Substitutions in an antibody Fv against a Rap1a domain protein

The target is a Rap1a immunity protein domain-containing protein from an unclassified member of the Hydrogenophilales, and the sequence used may be just one domain of it. The site spans a helical surface and the loops beside it, including a lysine-rich stretch near the C-terminus.

Target sequence: MNIIKKTIAAIVIAAASMPTQAEFVTGNQLANDLRERAKYETGNGGLTYGAISSSGFISGVADFANDGKHVCFPEATTSGQVNAVVTKYVLDNPQDWNESAVDLVYMAIREAFPCKKKGAK

Starting heavy and light variable domains: VH: QVQLVQSGAEMKKPGSSVKVSCKASGGTSSFFDIDWVRQAPGQGLEWMGGILLSRGTAKYAEKFQGRLTITADRATNTAYMELSSLRFEDTAIYYCARDDYSLLIPIGFTYWGQGTLVTVSS VL: DIVMTQSPLSLPVTPGEPASISCRSNQSDEDYDYNPEFNWYLQRPGQSPQVLIYFASNRAPGVPDRFSGSGSGTDFTLKISRVEAEDVGVYYCMQDFNDHATFGPGTKVDIK

The predicted pose of the binder on its target:
Amino acid sequence: MNIIKKTIAAIVIAAASMPTQAEFVTGNQLANDLRERAKYETGNGGLTYGAISSSGFISGVADFANDGKHVCFPEATTSGQVNAVVTKYVLDNPQDWNESAVDLVYMAIREAFPCKKKGAK
Amino acid sequence: QVQLVQSGAEMKKPGSSVKVSCKASGGTSSFFDIDWVRQAPGQGLEWMGGILLSRGTAKYAEKFQGRLTITADRATNTAYMELSSLRFEDTAIYYCARDDYSLLIPIGFTYWGQGTLVTVSS
Amino acid sequence: DIVMTQSPLSLPVTPGEPASISCRSNQSDEDYDYNPEFNWYLQRPGQSPQVLIYFASNRAPGVPDRFSGSGSGTDFTLKISRVEAEDVGVYYCMQDFNDHATFGPGTKVDIK
Repeated sequence: MNIIKKTIAAIVIAAASMPTQAEFVTGNQLANDLRERAKYETGNGGLTYGAISSSGFISGVADFANDGKHVCFPEATTSGQVNAVVTKYVLDNPQDWNESAVDLVYMAIREAFPCKKKGAK
Repeated sequence: QVQLVQSGAEMKKPGSSVKVSCKASGGTSSFFDIDWVRQAPGQGLEWMGGILLSRGTAKYAEKFQGRLTITADRATNTAYMELSSLRFEDTAIYYCARDDYSLLIPIGFTYWGQGTLVTVSS
Repeated sequence: DIVMTQSPLSLPVTPGEPASISCRSNQSDEDYDYNPEFNWYLQRPGQSPQVLIYFASNRAPGVPDRFSGSGSGTDFTLKISRVEAEDVGVYYCMQDFNDHATFGPGTKVDIK
């Protein structure tokens, strides 16, 4: 479903012109949280609060980034799928861990769920 | 304090190739495209293609497919364009421009290089 | 093939008076799941282009209030409420799709 692209894009751009405030999640924090979650899922570590909260962070960024312009989620997309895509991207790209967590999540989502010309595969 | 600095003017003969560099400096994110835009004398702006510097993923205008190659060197934050089989109508100023991937501040081509004149003549 | 047109192509102006530039794309939004970015650029004589308006209606940082953009779909307008001498140059509209971009032919604004 395409959101009313012009109106929503204008709202996002207006918000984007505000001064930068504190960064609450760094790329290194996100990468560490996702590594700890992977250890837990294979029985090689305990579950940390960071690992639990990373799913909510990723889903929150995905909801905000779902603009029907650069990011277009297929109708059946689930938060679990988005989390898996982001986790793979982050863990596969350690050279990018010095970027902000928001930017890592956005890059992962934009690469995996791009908007396309109608009928394109 | 983002800056884009391009290589110097070039004189070329028809049938040869030209390679123009664009070095990006400044900024806080490495997630950006460098796009190439040319302007023939007395003419308008023409988009040629671009590259996501962090991944080396290039895109091309259909008109230039087959004779334009865009590459990047992430270690030096430098993008290159190479245009082959030059013709007289390729005489133009070639600009690079930066488009940041930003969820919060998506302003388009905010930063431009100074331009590189490429003259194709016998 | 996406073609953009601008009207007028040449716009002589008197300082202090309003100016209006139209841009039209031949693309149909039926062909895409999204609206492409629509921006306005100014190229002053001897200079590199600069962004004036992004997403059809937002002024870039440092752009005076006298510039405004409007429109949607295939028809867009740039207005200058009171033209100043420093506003001379060539104005380009541009659509940016995820995989390509297209500039309009330009509108040359010059003092009468």

Residues are numbered sequentially along each chain, not by an antibody scheme. All structures, and the effect of every sequence change, are inferred by computation rather than measured.

In the starting model, the heavy chain covers the helical surface. Heavy Phe31 lies among target Asp96, Glu99, Asp103, Leu104 and Met107, while heavy Leu103 and Leu104 meet target Phe64. The light chain faces target Lys69 and the stretch from Cys115 to Lys118. Each mutant is built on the best design so far and compared with it.

Light Asn35Tyr, in CDR-L1, ranks lower than the starting design. The asparagine only grazes target Lys69, and the tyrosine does little more, brushing Gly68 and Lys69. The binder shifts, and light Asn98 loses its hydrogen bond to the backbone of target Lys69. The larger ring seems to disturb an existing contact without making a firm one of its own.

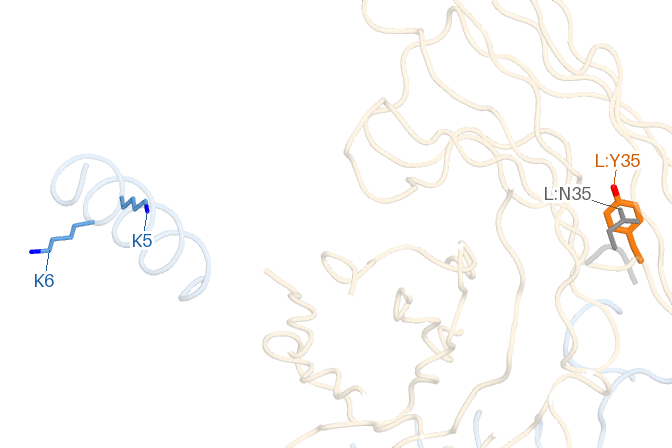
Light Asn35Tyr with target Lys5 and Lys6; in the close-ups, the old side chain is gray, the new one orange and the target's residues blue. The close-ups each come from a single predicted structure, whose polar contacts are dashed; a bond that most other predictions lack is treated as absent in the text.

Heavy Ser29Arg with heavy Ser102Glu is strongly disfavored by the calculation. Ser29 in CDR-H1 sits at the edge of target Glu99 and Asp103, and Ser102 in CDR-H3 just reaches target Tyr106. The mutant cannot be placed reliably on the target, so there are no new contacts to read. Both substitutions put a larger, charged side chain in place of a small one, and either could be responsible.

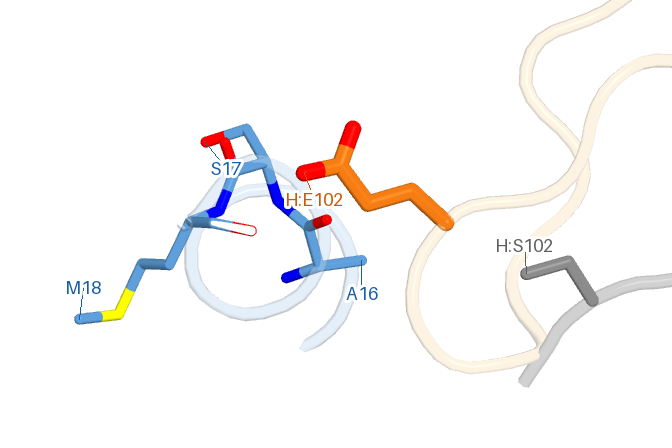
Heavy Ser102Glu laid onto the earlier design's pose, with target Ala16, Ser17 and Met18.

The pairing of heavy Phe31Met and light Ala56Tyr ranks far lower, and its binding mode is uncertain. Heavy Phe31 has a broad footprint, running from target Asp96 to Met107, whereas light Ala56 in CDR-L2 makes no lasting contact. A flexible methionine may fill the place of a flat ring poorly, though the added bulk at light 56 could also be at fault.

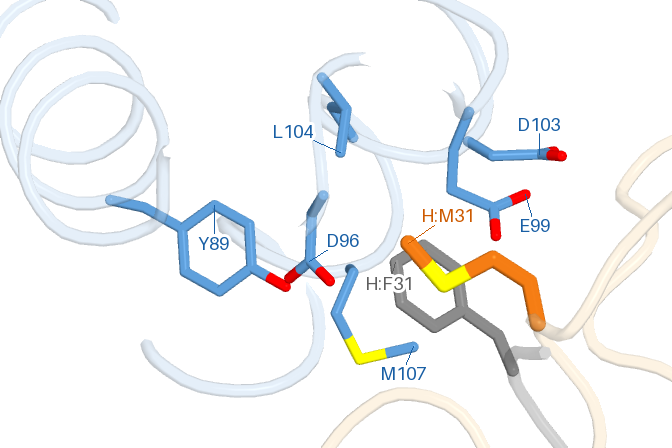
Heavy Phe31Met with target Tyr89, Asp96, Glu99, Asp103, Leu104 and Met107.

Heavy Phe31Tyr together with heavy Leu104Arg is predicted to boost binding. Tyr31 keeps the contacts of the phenylalanine ring and adds hydrogen bonds to target Tyr89 and Asp96. In CDR-H3, position 104 gives up its hydrophobic contact with target Phe64, and the arginine instead forms a salt bridge with target Asp103 and a hydrogen bond to Ser100. As the pose adjusts, heavy Ser102 also hydrogen-bonds to target Asp103, and heavy Ile107 settles against target His70.

Both substitutions supply partners for polar groups on an acidic part of the target, which plausibly explains the gain, although their shares cannot be separated. Both are carried forward in what is now the best design so far.

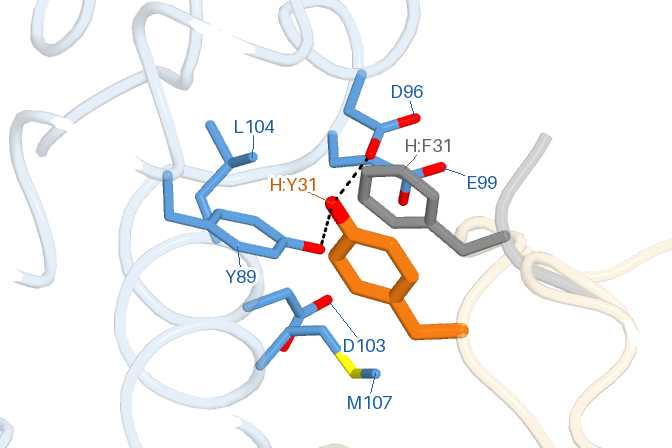
Heavy Phe31Tyr with target Tyr89, Asp96, Glu99, Asp103, Leu104 and Met107.

Heavy Ser29Lys, made alone, is predicted to diminish binding sharply. In the best design so far, this serine hydrogen-bonds to target Glu99. A lysine might seem a natural partner for a glutamate, yet the mutant yields no dependable complex. Given the earlier mutant carrying arginine here, the likely lesson is that a long basic side chain fits this spot poorly, even with acids nearby.

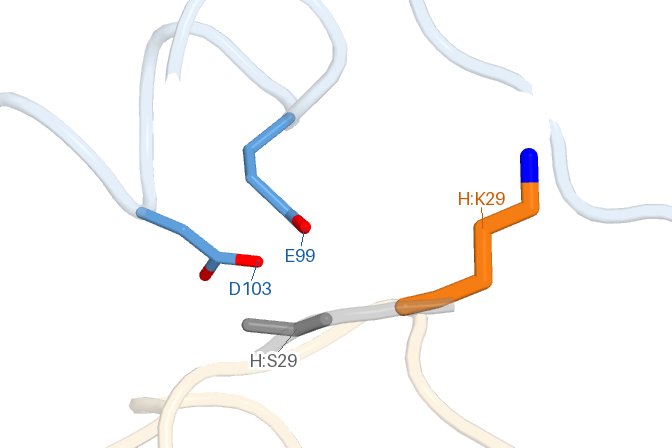
Heavy Ser29Lys with target Glu99 and Asp103.

The mutant carrying heavy Ser30Arg and heavy Tyr111Asn ranks lower. Ser30 holds target Glu99 through both backbone and side chain, and arginine retains only the backbone hydrogen bond. At the end of CDR-H3, Tyr111 lightly touches target Ala16 and Met18, while asparagine has no persistent contact. The pose moves, separating heavy Ser102 from target Asp103, heavy Ile107 from target His70, and light Tyr34 from target Lys116. Losing the serine hydroxyl is a plausible cost, but it is not tested alone.

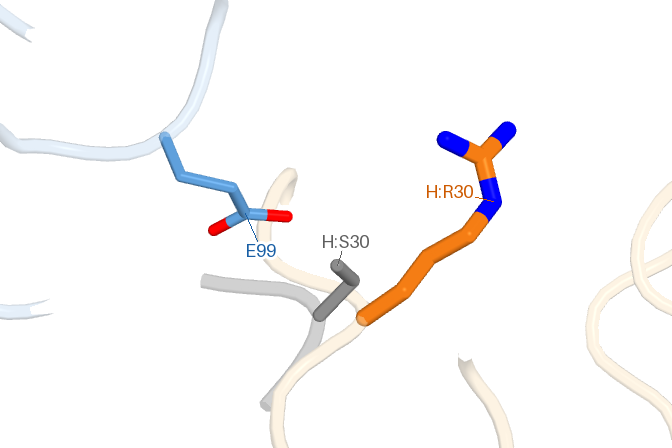
Heavy Ser30Arg with target Glu99.

With heavy Arg104Asn and light Asn98Arg, the design ranks much lower and has no trustworthy placement. The substitutions remove side chains that grip opposite parts of the site. Heavy Arg104 pairs with target Asp103, and light Asn98 in CDR-L3 rests on target His70 while hydrogen-bonding to the backbone of Lys69 and Cys115. Asparagine cannot make the salt bridge, and arginine at light 98 would bring positive charge toward a lysine-rich surface. Either change could account for the result.

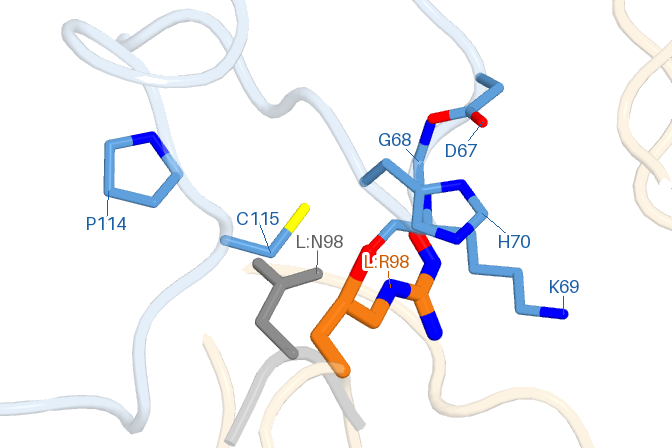
Light Asn98Arg with target Asp67, Gly68, Lys69, His70, Pro114 and Cys115.

Heavy Leu103Asn plus light Glu30Asp is heavily disfavored, and the calculation leaves the complex unresolved. Heavy Leu103 nestles against target Phe64, Ala65 and Tyr106, while light Glu30 only skims target Lys118. Putting a polar amide on that hydrophobic patch looks more damaging than shortening a peripheral acid, though this mutant cannot distinguish the two.

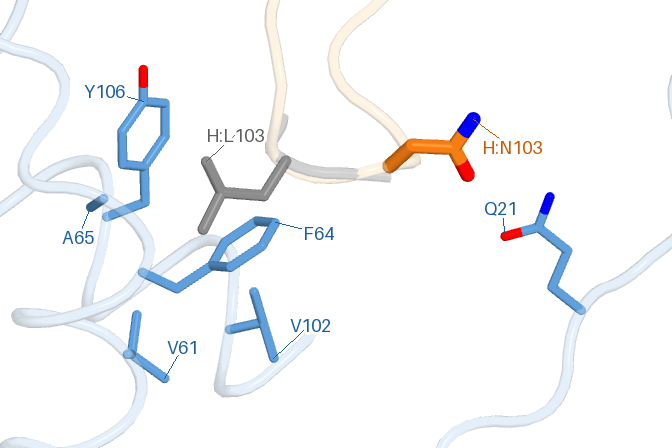
Heavy Leu103Asn laid onto the earlier design's pose, with target Val61, Phe64, Ala65, Val102 and Tyr106.

Combining heavy Asp100Met with heavy Arg104Gly is predicted to diminish binding greatly. Asp100 has only a marginal contact with target Arg110, but Arg104 engages target Ser100 and Asp103. No convincing pose emerges. Glycine removes the side chain that makes those bonds and may loosen CDR-H3, while methionine removes a charge from the same loop. The result fits an important role for Arg104 without proving it.

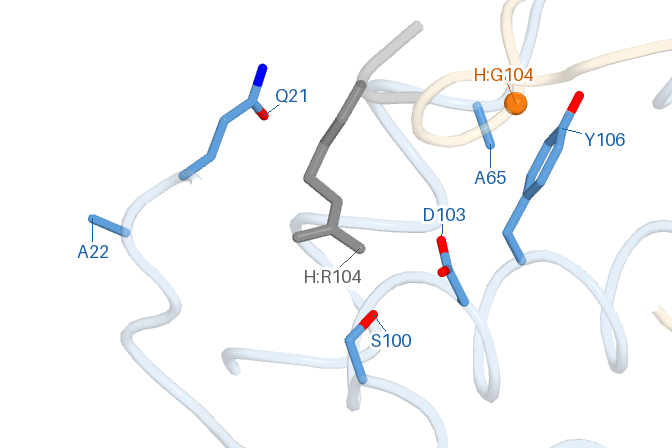
Heavy Arg104Gly laid onto the earlier design's pose, with target Ala65, Ser100, Asp103 and Tyr106.

Light Glu37Phe, in CDR-L1, is disfavored. The glutamate is just within reach of target His70, whereas the phenylalanine lies against both Lys69 and His70. The fuller contact does not explain the lower ranking. One possibility is that a negative charge beside target Lys69 is worth more than added hydrophobic surface.

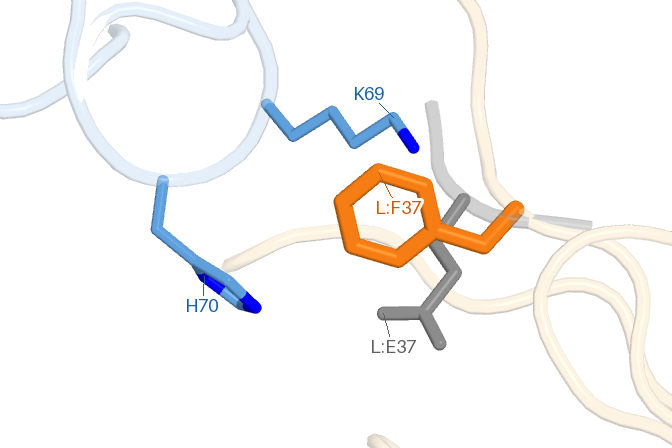
Light Glu37Phe with target Lys69 and His70.

Light Asp33Phe and light Asn98Ser together rank lower. Phe33 preserves the backbone-to-backbone hydrogen bond with target Lys116 and leans on Lys117 and Lys118, but it cannot replace the bond from the aspartate side chain to the Lys116 backbone. Ser98 only brushes target Cys115, giving up the asparagine's backbone-directed bonds and its contact with target His70. Heavy Ser102 also lets go of target Asp103. The new ring contacts apparently fail to repay the lost polar ones.

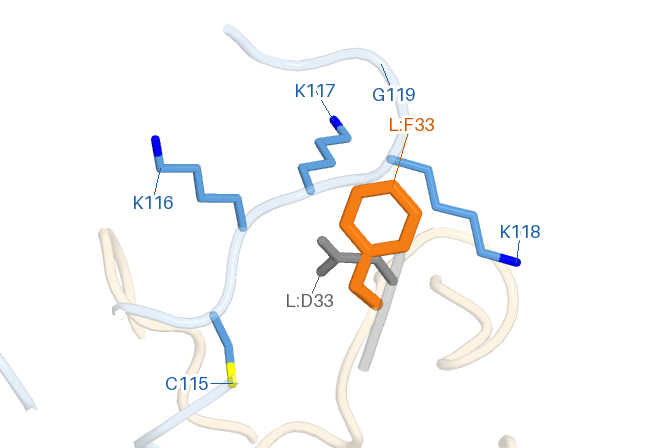
Light Asp33Phe with target Cys115, Lys116, Lys117, Lys118 and Gly119.

For light Pro36Tyr with light Phe55Gln, the calculation gives a far lower ranking. Pro36 has no regular contact with the target, and tyrosine merely grazes target Lys69. In CDR-L2, Phe55 rests against target Lys69 and His70, and glutamine keeps hold of neither. The binder shifts, parting light Tyr34 from target Lys69, heavy Ser102 from target Asp103, and heavy Ile107 from target His70. The cost may come from leaving position 55 without a partner, from reshaping CDR-L1 by removing its proline, or from both.

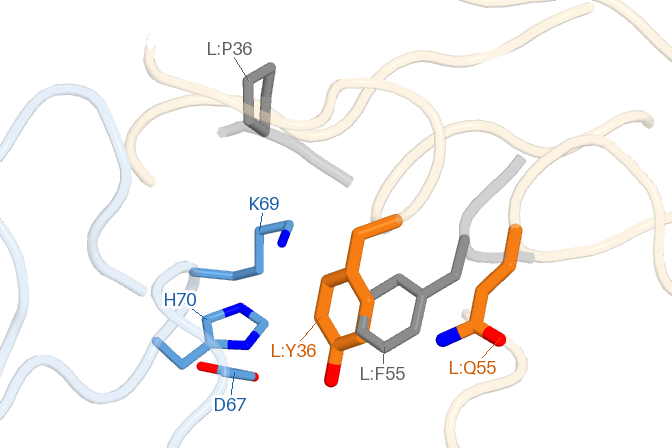
Light Phe55Gln and light Pro36Tyr with target Asp67, Lys69 and His70.

Light Phe55Asp on its own ranks higher. The ring's contacts with target Lys69 and His70 give way to a salt bridge with Lys69. The gain comes even though heavy Ser102 loses its bond to target Asp103 and heavy Ile107 leaves target His70, so those contacts appear dispensable. Aspartate can pair with the lysine's charge, as neither phenylalanine nor glutamine can, which is the likely reason it suits this position. This mutant becomes the best design so far, and Asp55 is carried forward with heavy Tyr31 and Arg104.

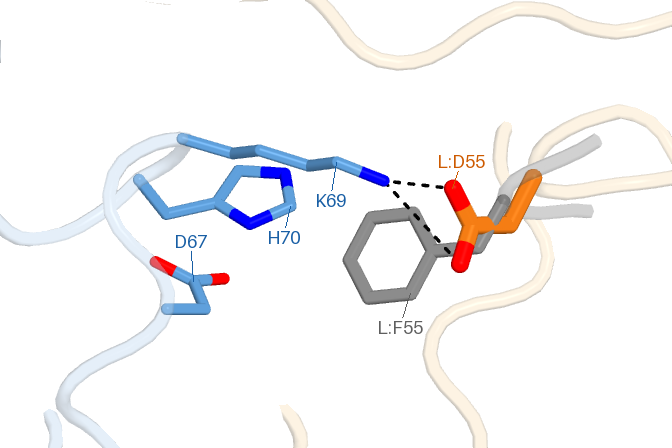
Light Phe55Asp with target Asp67, Lys69 and His70.

Heavy Leu103Val with light Tyr34Arg is strongly disfavored. Valine meets target Phe64, Ala65 and Tyr106, just as leucine does. Light Tyr34 lies across target Lys69, Cys115 and Lys116, while arginine trades Lys116 for Gly68 and hydrogen-bonds to the Lys69 backbone. Light Asp99 gains a salt bridge with target Arg110, and light Asp33 loses touch with target Lys118. These exchanges do not readily explain so large a drop, though positive charge among the target's lysines and a smaller side chain on its hydrophobic patch could both contribute.

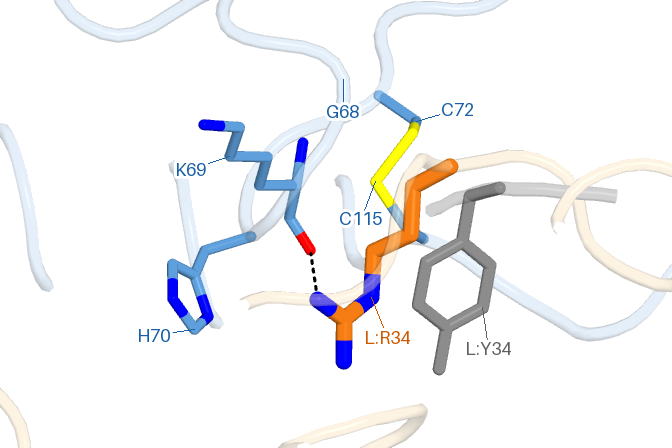
Light Tyr34Arg, with the old binder laid onto the new pose, beside target Gly68, Lys69, His70, Cys72 and Cys115.

Heavy Ile105Val paired with light Tyr32Gly is predicted to diminish binding substantially. Heavy 105 goes from no sustained contact to a faint one with target His70. Light 32 loses the ring that rests on target Lys117, and the glycine makes a backbone hydrogen bond with Lys118 instead. Nearby, light Asp31 and Asp33 disengage from target Lys118, and light Tyr34 from target Lys116. The losses cluster in CDR-L1, suggesting that Tyr32 helps hold the loop along the lysines, although the valine is not cleared of blame.

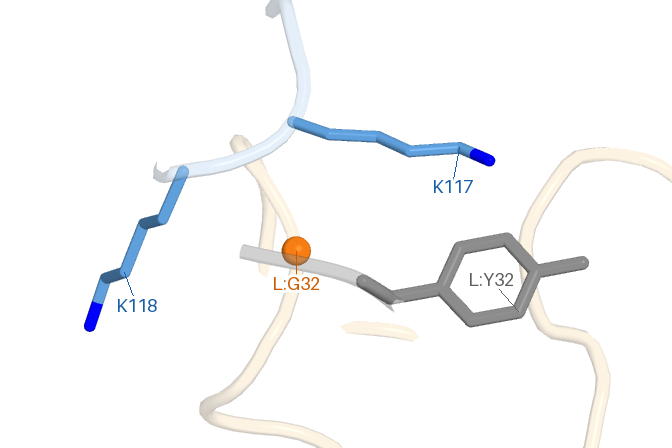
Light Tyr32Gly, with the old binder laid onto the new pose, beside target Lys117 and Lys118.

Heavy Leu103Val by itself ranks lower. Its partners remain target Phe64, Ala65 and Tyr106, so their identity does not explain the decline. The shorter, beta-branched valine probably fills the patch less snugly. The drop is smaller than when light Tyr34Arg accompanies it, which implies that the arginine adds a cost of its own in that pair.

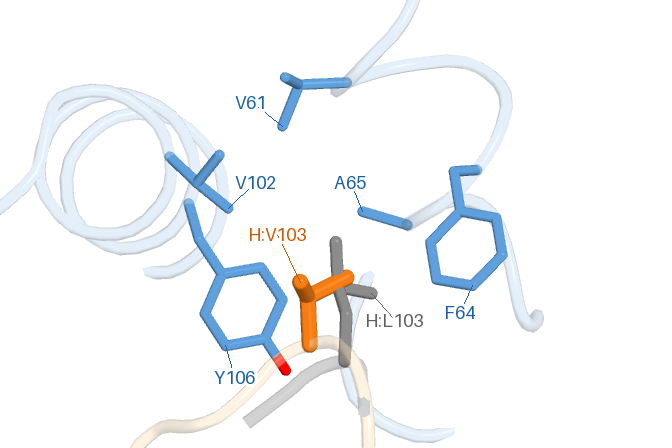
Heavy Leu103Val with target Val61, Phe64, Ala65, Val102 and Tyr106.

Heavy Ser30Gly with light Asn98Gly is disfavored by the calculation. Gly30 keeps the backbone hydrogen bond to target Glu99 but has no hydroxyl to reinforce it. Gly98 loses the asparagine's contact with target His70 and its bond to the Cys115 backbone. Heavy Ser29 also releases target Glu99, and the salt bridge from heavy Arg104 to target Asp103 breaks. Both small polar side chains seem useful, though their effects are again mixed.

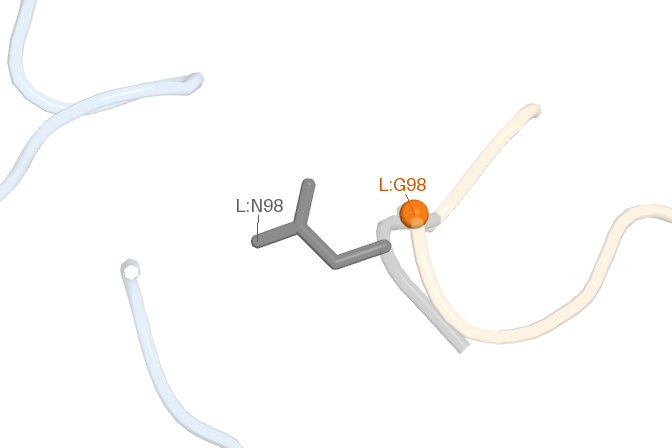
Light Asn98Gly, with the old binder laid onto the new pose and no target residue close enough to be drawn.

The best design overall carries heavy Phe31Tyr, heavy Leu104Arg and light Phe55Asp. It ranks far higher than the start, and its interface is predicted with moderate confidence.

Final heavy and light variable domains: VH: QVQLVQSGAEMKKPGSSVKVSCKASGGTSSYFDIDWVRQAPGQGLEWMGGILLSRGTAKYAEKFQGRLTITADRATNTAYMELSSLRFEDTAIYYCARDDYSLRIPIGFTYWGQGTLVTVSS VL: DIVMTQSPLSLPVTPGEPASISCRSNQSDEDYDYNPEFNWYLQRPGQSPQVLIYDASNRAPGVPDRFSGSGSGTDFTLKISRVEAEDVGVYYCMQDFNDHATFGPGTKVDIK

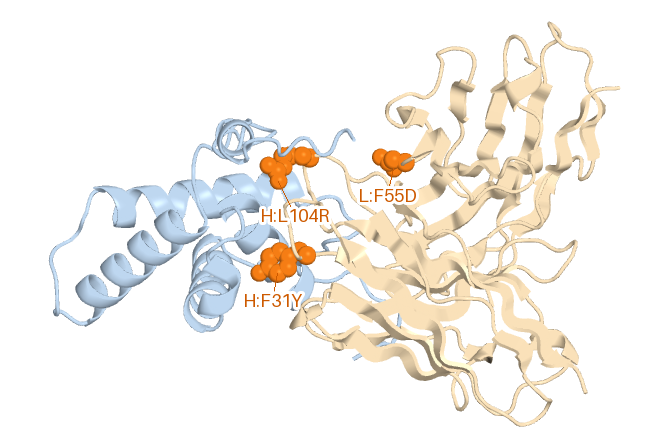
The whole final complex, with the target pale blue, the binder pale orange and the side chains that differ from the start as orange spheres.

The predictions favor a binder that matches the distinct regions of this site. On the acidic region, they favor tyrosine at heavy 31, lying against target Leu104 and Met107 while hydrogen-bonding to Tyr89 and Asp96, together with arginine at heavy 104 for target Asp103. Small serines at heavy 29 and 30 suit target Glu99. The hydrophobic patch of target Phe64, Ala65 and Tyr106 is best served, among the residues tried, by leucine at heavy 103. Heavy Tyr101 on target Met107 and Arg110, and salt bridges from heavy Arg55 to target Glu111 and heavy Arg74 to target Asp96, support the modelled interface but are untested.

On the basic region, the predictions favor aspartate at light 55 for target Lys69 and glutamate over phenylalanine at light 37. Evidence from paired substitutions also supports keeping light Tyr32, Asp33 and Tyr34 along target Lys116 to Lys118, and light Asn98 against the backbone of target Cys115. They argue against long basic side chains at heavy 29, smaller or polar ones at heavy 103, added positive charge near the target's lysines, and new aromatic rings in place of the polar residues of CDR-L1.